The binder covered a mostly helical surface on a DUF3077 domain-containing protein from Variovorax, where a hydrophobic stretch was bordered by charged side chains and loops. The starting design, an 81-residue minibinder, met this surface mainly with its first and third helices. All structures were computed, and effects on binding were inferred from those models rather than measured.

Target sequence: MAESSNTAHDSAEFKPFVWNPPEGLDHKERRYALFLNDARDVVQGAHTLMELLAWDEDRRDEACSSNGPAPLLGAADRASLQRLAIASLGMLHADIECQCEGLEKAR

Starting binder sequence: MDKEYILKILKELSRLLRKLARREARRGGDPEFERLSNAALDLVDRVTDAVNGGEDIFPPWIKLVFAIAELLELAYRSARR

Modelled complex:
């Protein structure tokens, strides 16, 4: 065991999907499959963050109505999570643009 | 994406993670939450090092997104009581 193999065990806790492209794909197909896997992960992560932010907004409305405890997230925290989601989608968008440019050059 | 902007986000996430960990510790200190928050802080450090080293940050960045989402779900579950 030359390097820590524990990363795979720890990765299960943060649940990035583990997916392997099918056998038999040619080079081009394999590159698309790997891209789709990354895109899926980014879209899922951003979607989850936005769901949590929406849920946090609903909880704040309930707290105001019932004089309940303060919400979990302050405005600065919500802004930070929004920036995380925006940056994640920005990285994906840049990758998509590179894929599109590659197709244009190949025609 | 601007390197300075990415580092800003990482700094903000580190601050958020420490805030959530301190809040959970006051509420009974769930050992799983503590372990996961420490692992997430280690991820922030690894992504920060990758940014400063000019390496591809996307793989550990994706893991960081899932880590934040999971910790928030745990924190909201804890707060429902």
């Amino acid at each position: 065991m030359a390097e820590s193999s524990n990363t795979a065990h720890d990765s299960a806790e943060f649940k990035p999907f583990v997916w392997n492209p099918p056998e038999g794909l040619d080079h081009k197909e394999r590159r698309y499959a790997l891209f789709l896997n990354d895109a899926r992960d980014v879209v899922q992560g951003a979607h989850t963050l936005m769901e949590l932010l929406a849920w946090d907004e609903d909880r704040r409305d309930e707290a105001c109505s019932s004089n309940g405890p303060a919400p979990l997230l302050g405005a600065a925290d919500r802004a930070s999570l929004q920036r995380l989601a925006i940056a994640s989608l920005g990285m994906l968008h840049a990758d998509i643009e590179c894929q599109c440019e590659g197709l244009e050059k190949a025609r | 994406m601007d390197k300075e902007y990415i580092l800003k986000i990482l700094k903000e996430l580190s601050r958020l993670l420490r805030k959530l960990a301190r809040r959970e510790a006051r509420r009974g200190g769930d050992p799983e939450f503590e372990r996961l928050s420490n692992a997430a802080l280690d991820l922030v450090d690894r992504v920060t090092d990758a940014v400063n080293g000019g390496e591809d940050i996307f793989p550990p960045w994706i893991k960081l997104v899932f880590a934040i989402a999971e910790l928030l779900e745990l924190a909201y579950r804890s707060a429902r009581r």

Each variant was compared with the parent sequence, meaning the best design up to that point. All mutations were in the binder.

## Variant 1: E12V/L72F

Binder Glu12, in helix 1, formed a hydrogen bond with target Ser80 and a salt bridge with Arg83. Binder Leu72, in helix 3, lay against target Leu52 and Leu81. The variant was predicted to bind far more weakly and was discarded. No reliable binding mode emerged, so lost polar bonds and crowding by the new ring both remained possible causes.

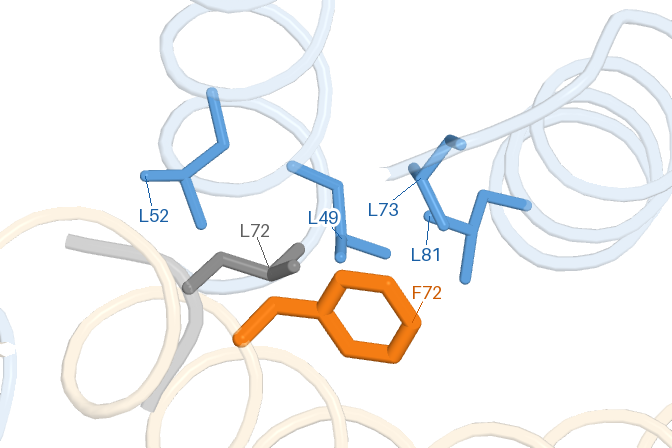
L72F beside target Leu49, Leu52, Leu73 and Leu81, with the old side chain gray, the new one orange and target residues blue. Dashes in these pictures mark polar contacts in a single prediction; the discussion ignores those that don't recur across predictions.

## Variant 2: R23F/E70R

Binder Arg23 rested on the target's loop residue Leu72 and hydrogen-bonded to its backbone, while Glu70 only grazed target Phe14. Predicted binding was essentially unchanged, and the parent sequence stayed. Phe23 kept the contact without the hydrogen bond, suggesting that this bond was dispensable. Arg70 found no lasting partner.

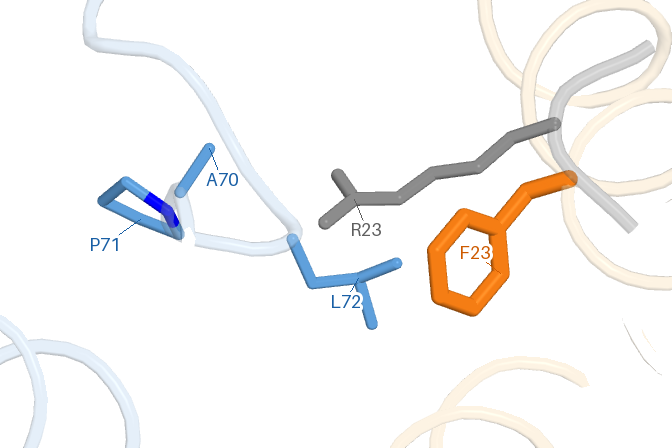
R23F near target Ala70, Pro71 and Leu72.

## Variant 3: I62R/V65L

In helix 3, binder Ile62 touched target Val42, and Val65 sat against target Gly45, Leu49 and Leu84. The pair was predicted to bind about as tightly as the parent sequence and was not kept. Arg62 added a salt bridge to target Asp38, and Leu65 reached Val42 while leaving Leu49. An exposed salt bridge may gain little, because both charges must shed water to form it.

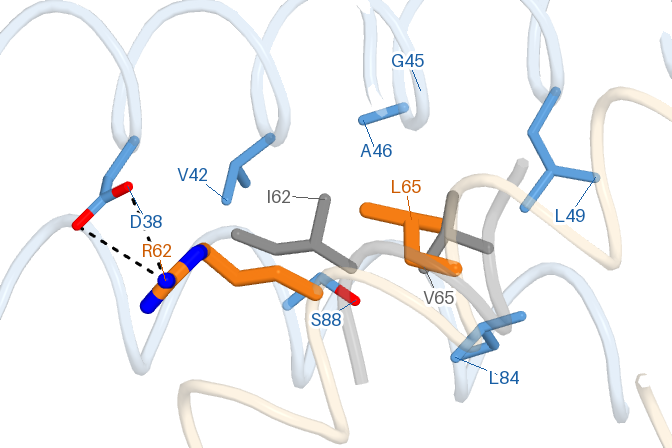
I62R/V65L with target Asp38, Val42, Gly45, Leu49 and Leu84.

## Variant 4: I62M/A75I

These mutations replaced binder Ile62, next to target Val42, and Ala75, next to target Leu72. Weaker binding was predicted, and both were dropped. Met62 extended to target Asp38 and Ile75 held its contact, but binder Leu20, Trp61 and Leu72 each lost a partner. Added bulk may have disturbed how the helices sat.

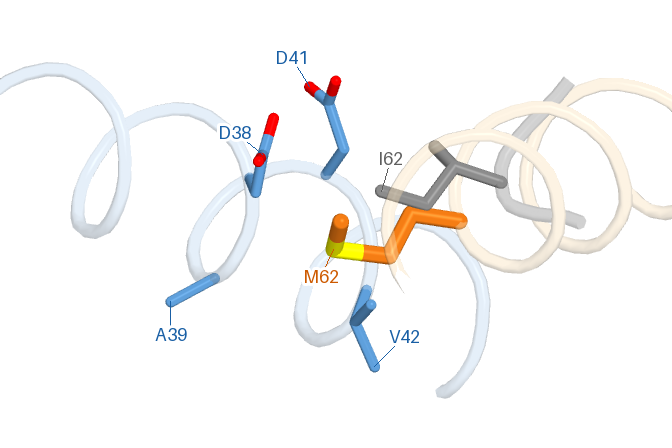
I62M beside target Asp38 and Val42.

## Variant 5: L36P/F66Y

Binder Leu36, in helix 2, leaned on target Phe14. Phe66 spanned target Phe14, Pro16, Asp41 and Gln44. This variant was predicted to bind more weakly and was set aside. Tyr66 kept Pro16 and hydrogen-bonded to Gln44, but binder positions 36, 39, 66 and 67 all lost hold of Phe14. Proline lacks the amide hydrogen that a helix needs, so it may have distorted helix 2.

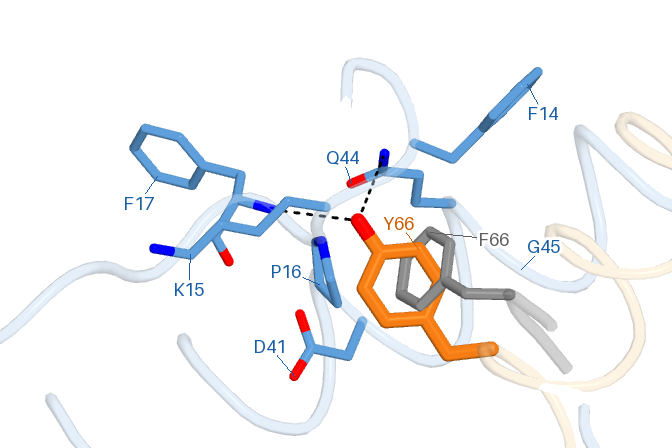
F66Y among target Phe14, Pro16, Asp41 and Gln44.

## Variant 6: E70K/Y76F

Binder Glu70 lay just within reach of target Phe14. Tyr76 contacted target Trp55, Asp56, Arg59 and Leu72, with a hydrogen bond to Asp56. The models showed no clear change in binding, so the parent sequence stood. Lys70 made no persistent contact, and Phe76 kept most of the tyrosine's neighbours and added target Leu52. The hydroxyl's bond to Asp56 therefore seemed to contribute little.

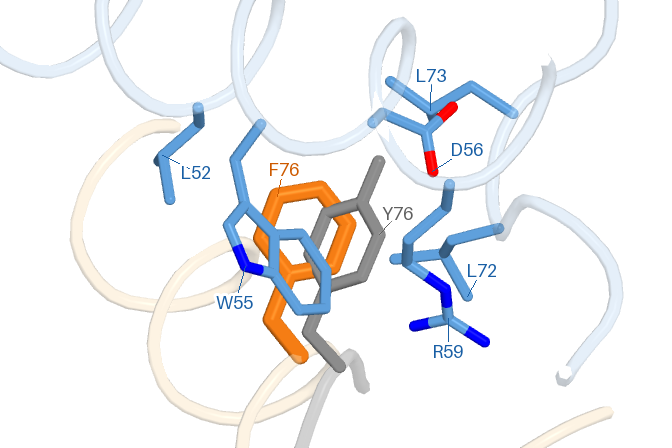
Y76F with target Leu52, Trp55, Asp56, Arg59 and Leu72.

## Variant 7: F58W/R80L

The ring of binder Phe58 lay against target Val42 and Met91, and binder Arg80 brushed target Trp55. Predicted affinity stayed level, and neither mutation was retained. Trp58 preserved the ring's contacts, reached target Leu92 and hydrogen-bonded to Asp95, while Leu80 settled on Trp55. Losses elsewhere, notably at target Leu52, may have offset these gains.

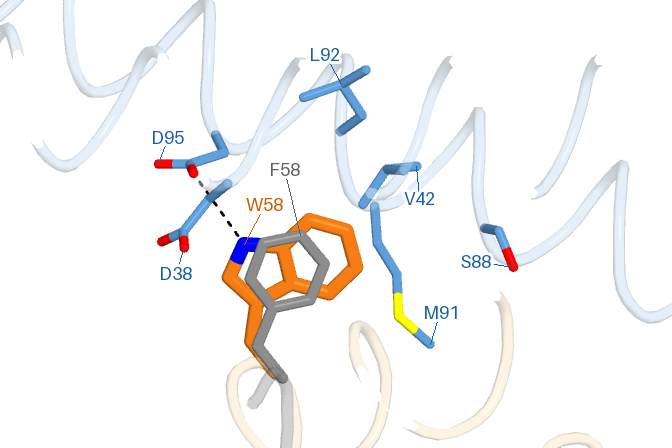
F58W beside target Val42, Met91, Leu92 and Asp95.

## Variant 8: A79V/R80M

Near the binder's C-terminus, Ala79 and Arg80 made only glancing contact with target Arg59 and Trp55, respectively. The variant was predicted to bind much like the parent sequence, which was retained. Both new side chains remained marginal, probably lying too far out for their hydrophobic surface to be buried.

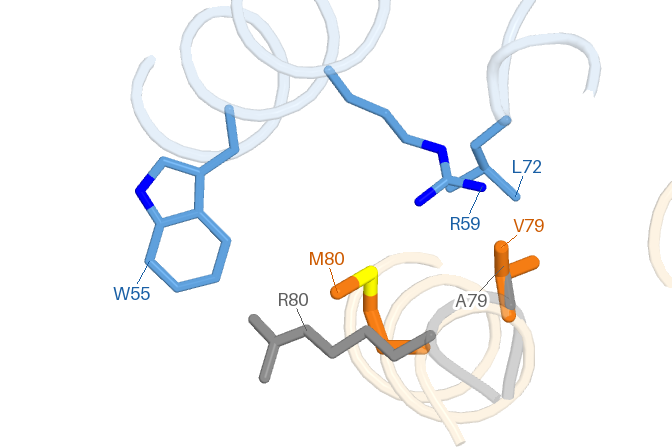
A79V/R80M near target Trp55, Arg59 and Leu72.

## Variant 9: L16W/L36Y

Binder Leu16 fitted against target Asp77 and Leu81, and Leu36 against target Phe14. With aromatic residues at both sites, the binder was predicted to bind more weakly, and the pair was rejected. Trp16 additionally reached target Leu73 and Tyr36 stayed on Phe14, but the binder moved on the target, separating its Tyr76 from target Asp56 and its Leu20 from target Leu72. The larger side chains apparently fitted only by displacing it.

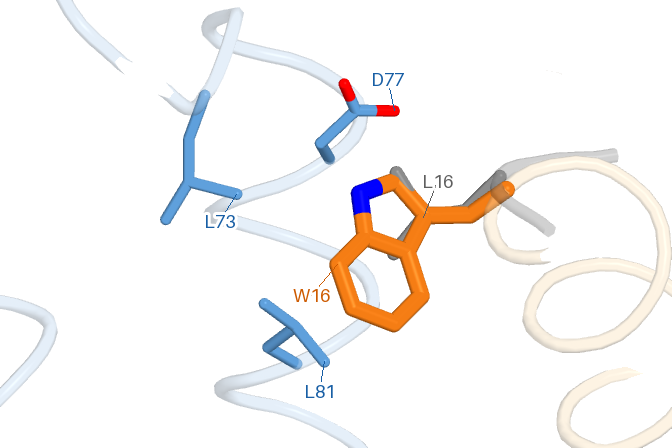
L16W with target Leu73, Asp77 and Leu81.

## Variant 10: E12N/K63L

Binder Glu12 bonded to target Ser80 and Arg83, whereas Lys63 scarcely met target Phe14. The prediction was for weaker binding, leaving the parent sequence in place. Asn12, shorter and uncharged, lost both polar bonds, and Leu63 only skimmed target Phe14 and Pro16. As in variant 1, removal of the glutamate was a plausible cause, though it was not tested alone.

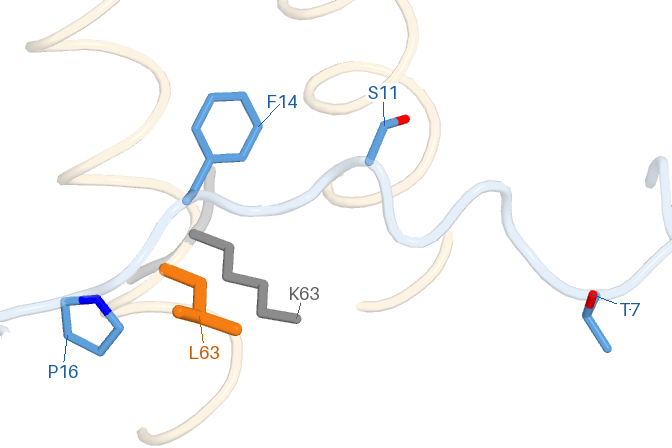
K63L near target Phe14 and Pro16.

## Variant 11: I6L/I62N

Binder Ile6 and Ile62 touched target Met91 and Val42, respectively. Replacing them was predicted to weaken binding, and the mutations were not carried forward. Both new residues kept those partners, although binder Trp61 lost target Ala87, and binder Leu72 and Glu73 lost target Leu52. Asparagine may be a poor match for a valine surface, but the local contacts did not explain the result.

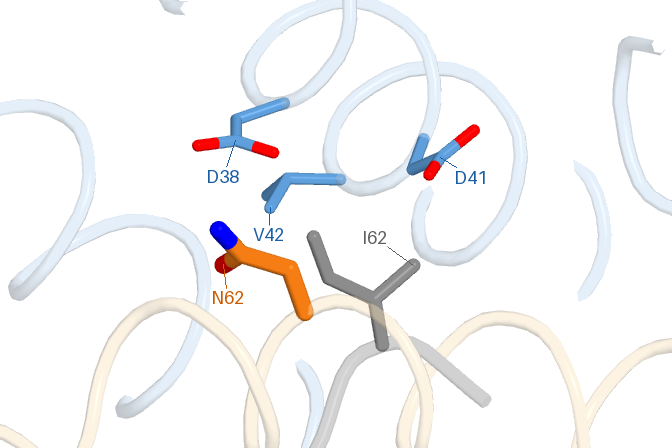
I62N beside target Asp38, Asp41 and Val42.

## Variant 12: E12L/F58I

This variant altered binder Glu12, the partner of target Ser80 and Arg83, and Phe58, which covered target Val42 and Met91. A large loss of affinity was predicted, and it was discarded. The models gave no trustworthy complex. Leucine cannot form a salt bridge and isoleucine offers less surface than a phenyl ring, so either mutation could have been responsible.

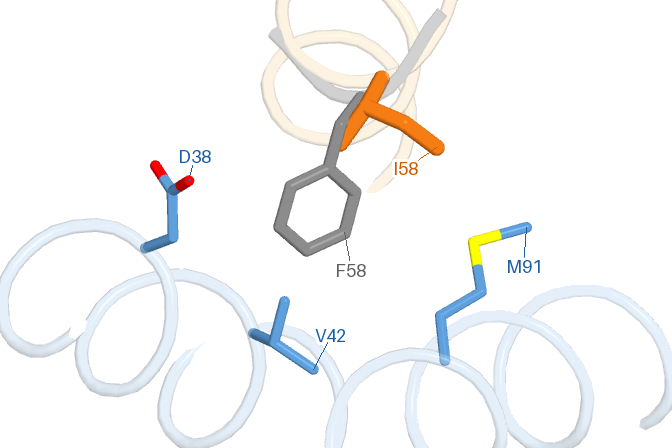
F58I with target Asp38, Val42 and Met91.

## Variant 13: F66N/Y76K

Both mutations replaced aromatic residues in helix 3: Phe66, against target Phe14, Pro16, Asp41 and Gln44, and Tyr76, against target Trp55, Asp56, Arg59 and Leu72. The variant was predicted to bind more tightly and became the parent sequence. Asn66 touched Pro16 and hydrogen-bonded to the backbone of Asp41. Lys76 lay along target Leu52 and Trp55, and binder Glu73 gained contact with target Thr48. Slimmer polar side chains may have suited these edge sites and let the helix settle, but their separate effects were unknown.

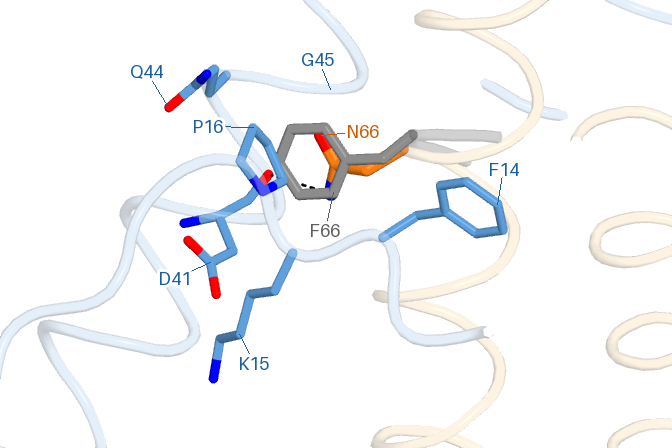
F66N among target Phe14, Pro16, Asp41 and Gln44.

## Variant 14: R23K/A69V

In the new parent sequence, binder Arg23 hydrogen-bonded to the backbone of target Leu72, and Ala69 faced target Thr48 and Leu49. Little difference in binding was predicted, and neither mutation was adopted. Lys23 preserved the bond. Val69 added target Gly45, but binder Asn66 lost its bond to the target backbone, so the extra bulk may have cost as much as it gained.

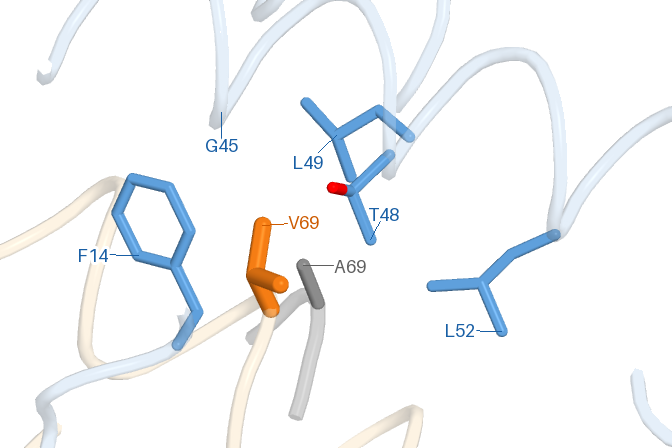
A69V against target Gly45, Thr48 and Leu49.

## Variant 15: Y5H/F58E

Binder Tyr5 lay on target Arg83, and Phe58 on target Val42 and Met91. This pair was predicted to bind much more weakly and was dropped. The binder's placement was too uncertain to assign contacts. Glu58 would have put a negative charge on a hydrophobic patch near target Asp95, a likely penalty, although His5 may also have contributed.

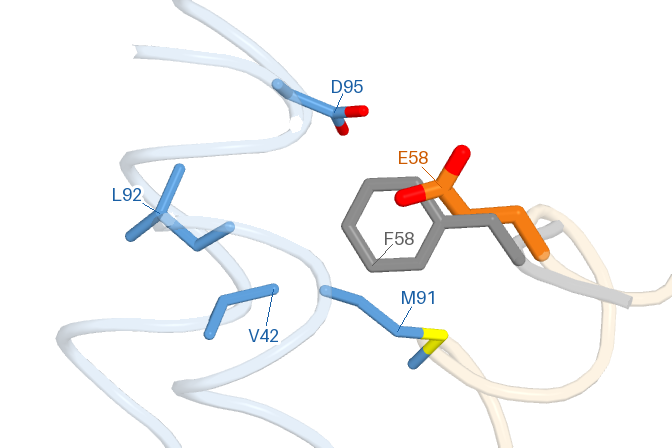
F58E near target Val42, Met91, Leu92 and Asp95.

## Variant 16: L72V/E73L

Binder Leu72 bridged target Leu52 and Leu81, while Glu73 touched target Thr48 and Leu52. Predicted binding was comparable to that of the parent sequence, which remained. The shorter Val72 no longer reached Leu81, and Leu73 contacted only Thr48. Any benefit from a nonpolar residue at 73 may have been cancelled by the shortening at 72.

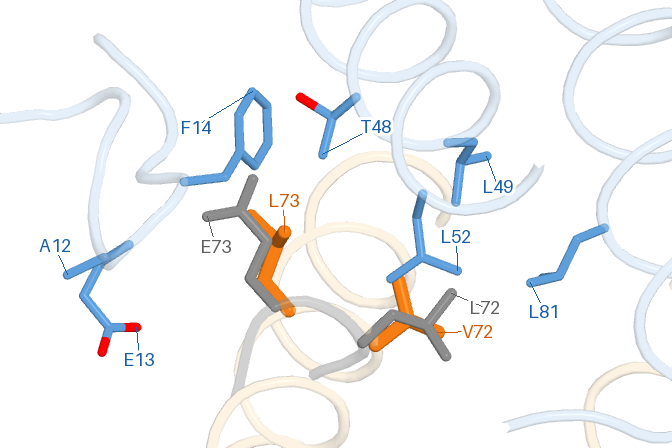
L72V/E73L with target Thr48, Leu49, Leu52 and Leu81.

## Variant 17: V65L/E73L

Binder Val65 sat against target Gly45 and Leu84, and Glu73 against target Thr48 and Leu52. With leucine at both positions, the variant was predicted to bind more tightly, and it became the parent sequence. Leu65 extended to target Val42, probably filling more of the space over Gly45, which has no side chain. Leu73 covered Thr48 and Leu52 without bringing a charge to them. Each mutation had appeared earlier in a neutral pair, so the gain may have depended on their combination or background.

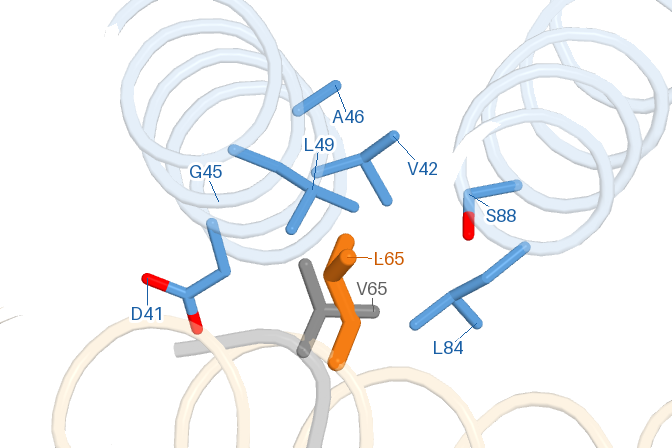
V65L among target Val42, Gly45, Leu49 and Leu84.

## Variant 18: E70R/L73E

Binder Glu70 now rested on target Phe14, and Leu73 on target Thr48 and Leu52. The variant was predicted to bind about equally well and was not kept. Arg70 only brushed Phe14, and the restored Glu73 touched Thr48 alone. This suggested that Leu73 was not essential to the preceding gain, unless Arg70 compensated in a way the contacts did not show.

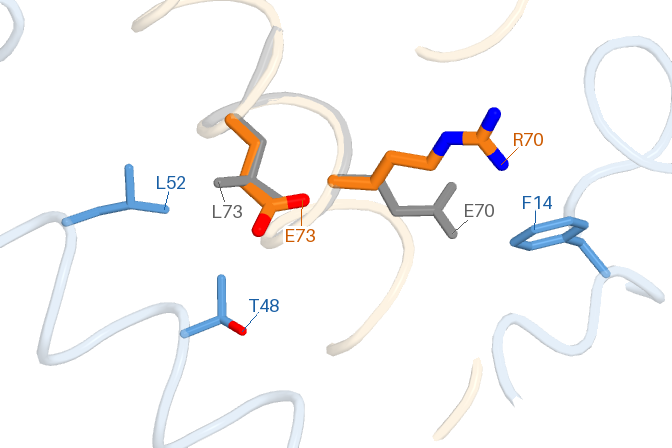
E70R/L73E near target Phe14, Thr48 and Leu52, with the old binder superimposed on the new pose.

## Variant 19: L65Q/K76R

Binder Leu65 contacted target Val42, Gly45 and Leu84, and Lys76 lay along target Leu52 and Trp55. No appreciable change in affinity was predicted, so the parent sequence was kept. Gln65 touched target Gly45, Leu49 and Leu84 and hydrogen-bonded to Ser88 and the Val42 backbone, which probably repaid the cost of burying its amide. Arg76 kept the lysine's partners.

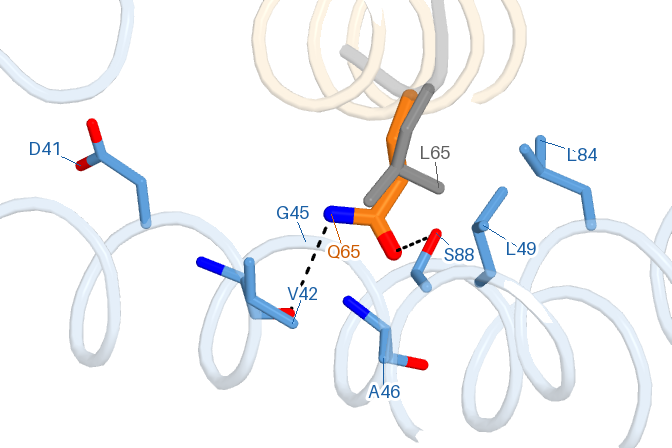
L65Q with target Val42, Gly45, Leu49, Leu84 and Ser88.

## The resulting design and the target's preferences

The best design was variant 17, carrying V65L/F66N/E73L/Y76K. It was predicted to bind far more tightly than the starting design, with a confidently modelled interface.

Final binder sequence: MDKEYILKILKELSRLLRKLARREARRGGDPEFERLSNAALDLVDRVTDAVNGGEDIFPPWIKLLNAIAELLLLAKRSARR

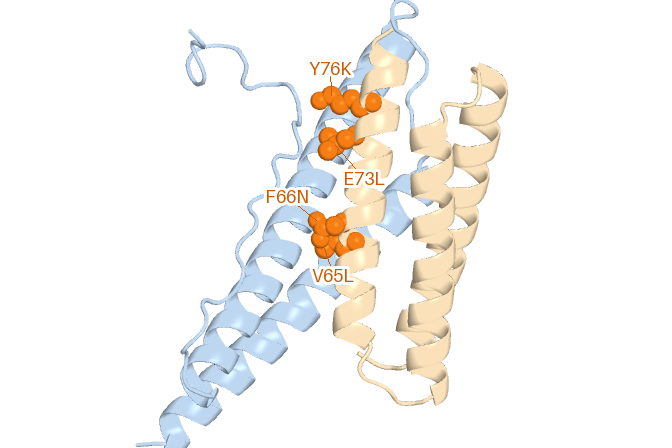
The final complex, with the target pale blue, the binder pale orange and side chains that differ from the start as orange spheres.

Because mutations came in pairs, the preferences at single positions were inferences. The predictions favored a hydrophobic face on helix 3, with an aromatic residue at binder position 58 over target Val42 and Met91. Phenylalanine and tryptophan both served there. Binder Trp61, never varied, covered target Leu84, Ala87 and Met91 and hydrogen-bonded to Ser88. Position 65 suited leucine, or a glutamine with its amide bonded, while binder Leu72 and Leu73 covered target Leu52 and its surroundings.

Around this core, the predictions favored keeping binder Glu12 opposite target Ser80 and Arg83, since every variant lacking it was predicted to bind more weakly. They also favored Asn66, bonded to the backbone of target Asp41, together with a long basic side chain at 76 beside target Leu52 and Trp55. Substitutions at binder positions 23, 70, 79 and 80 made little apparent difference.

The predictions disfavored variants with a nonaromatic residue at 58, methionine or asparagine at 62, proline in helix 2, or bulky rings at 16, 36 or 72. An added salt bridge or hydrogen bond did not by itself ensure tighter predicted binding, and new contacts were often accompanied by losses elsewhere along the helices.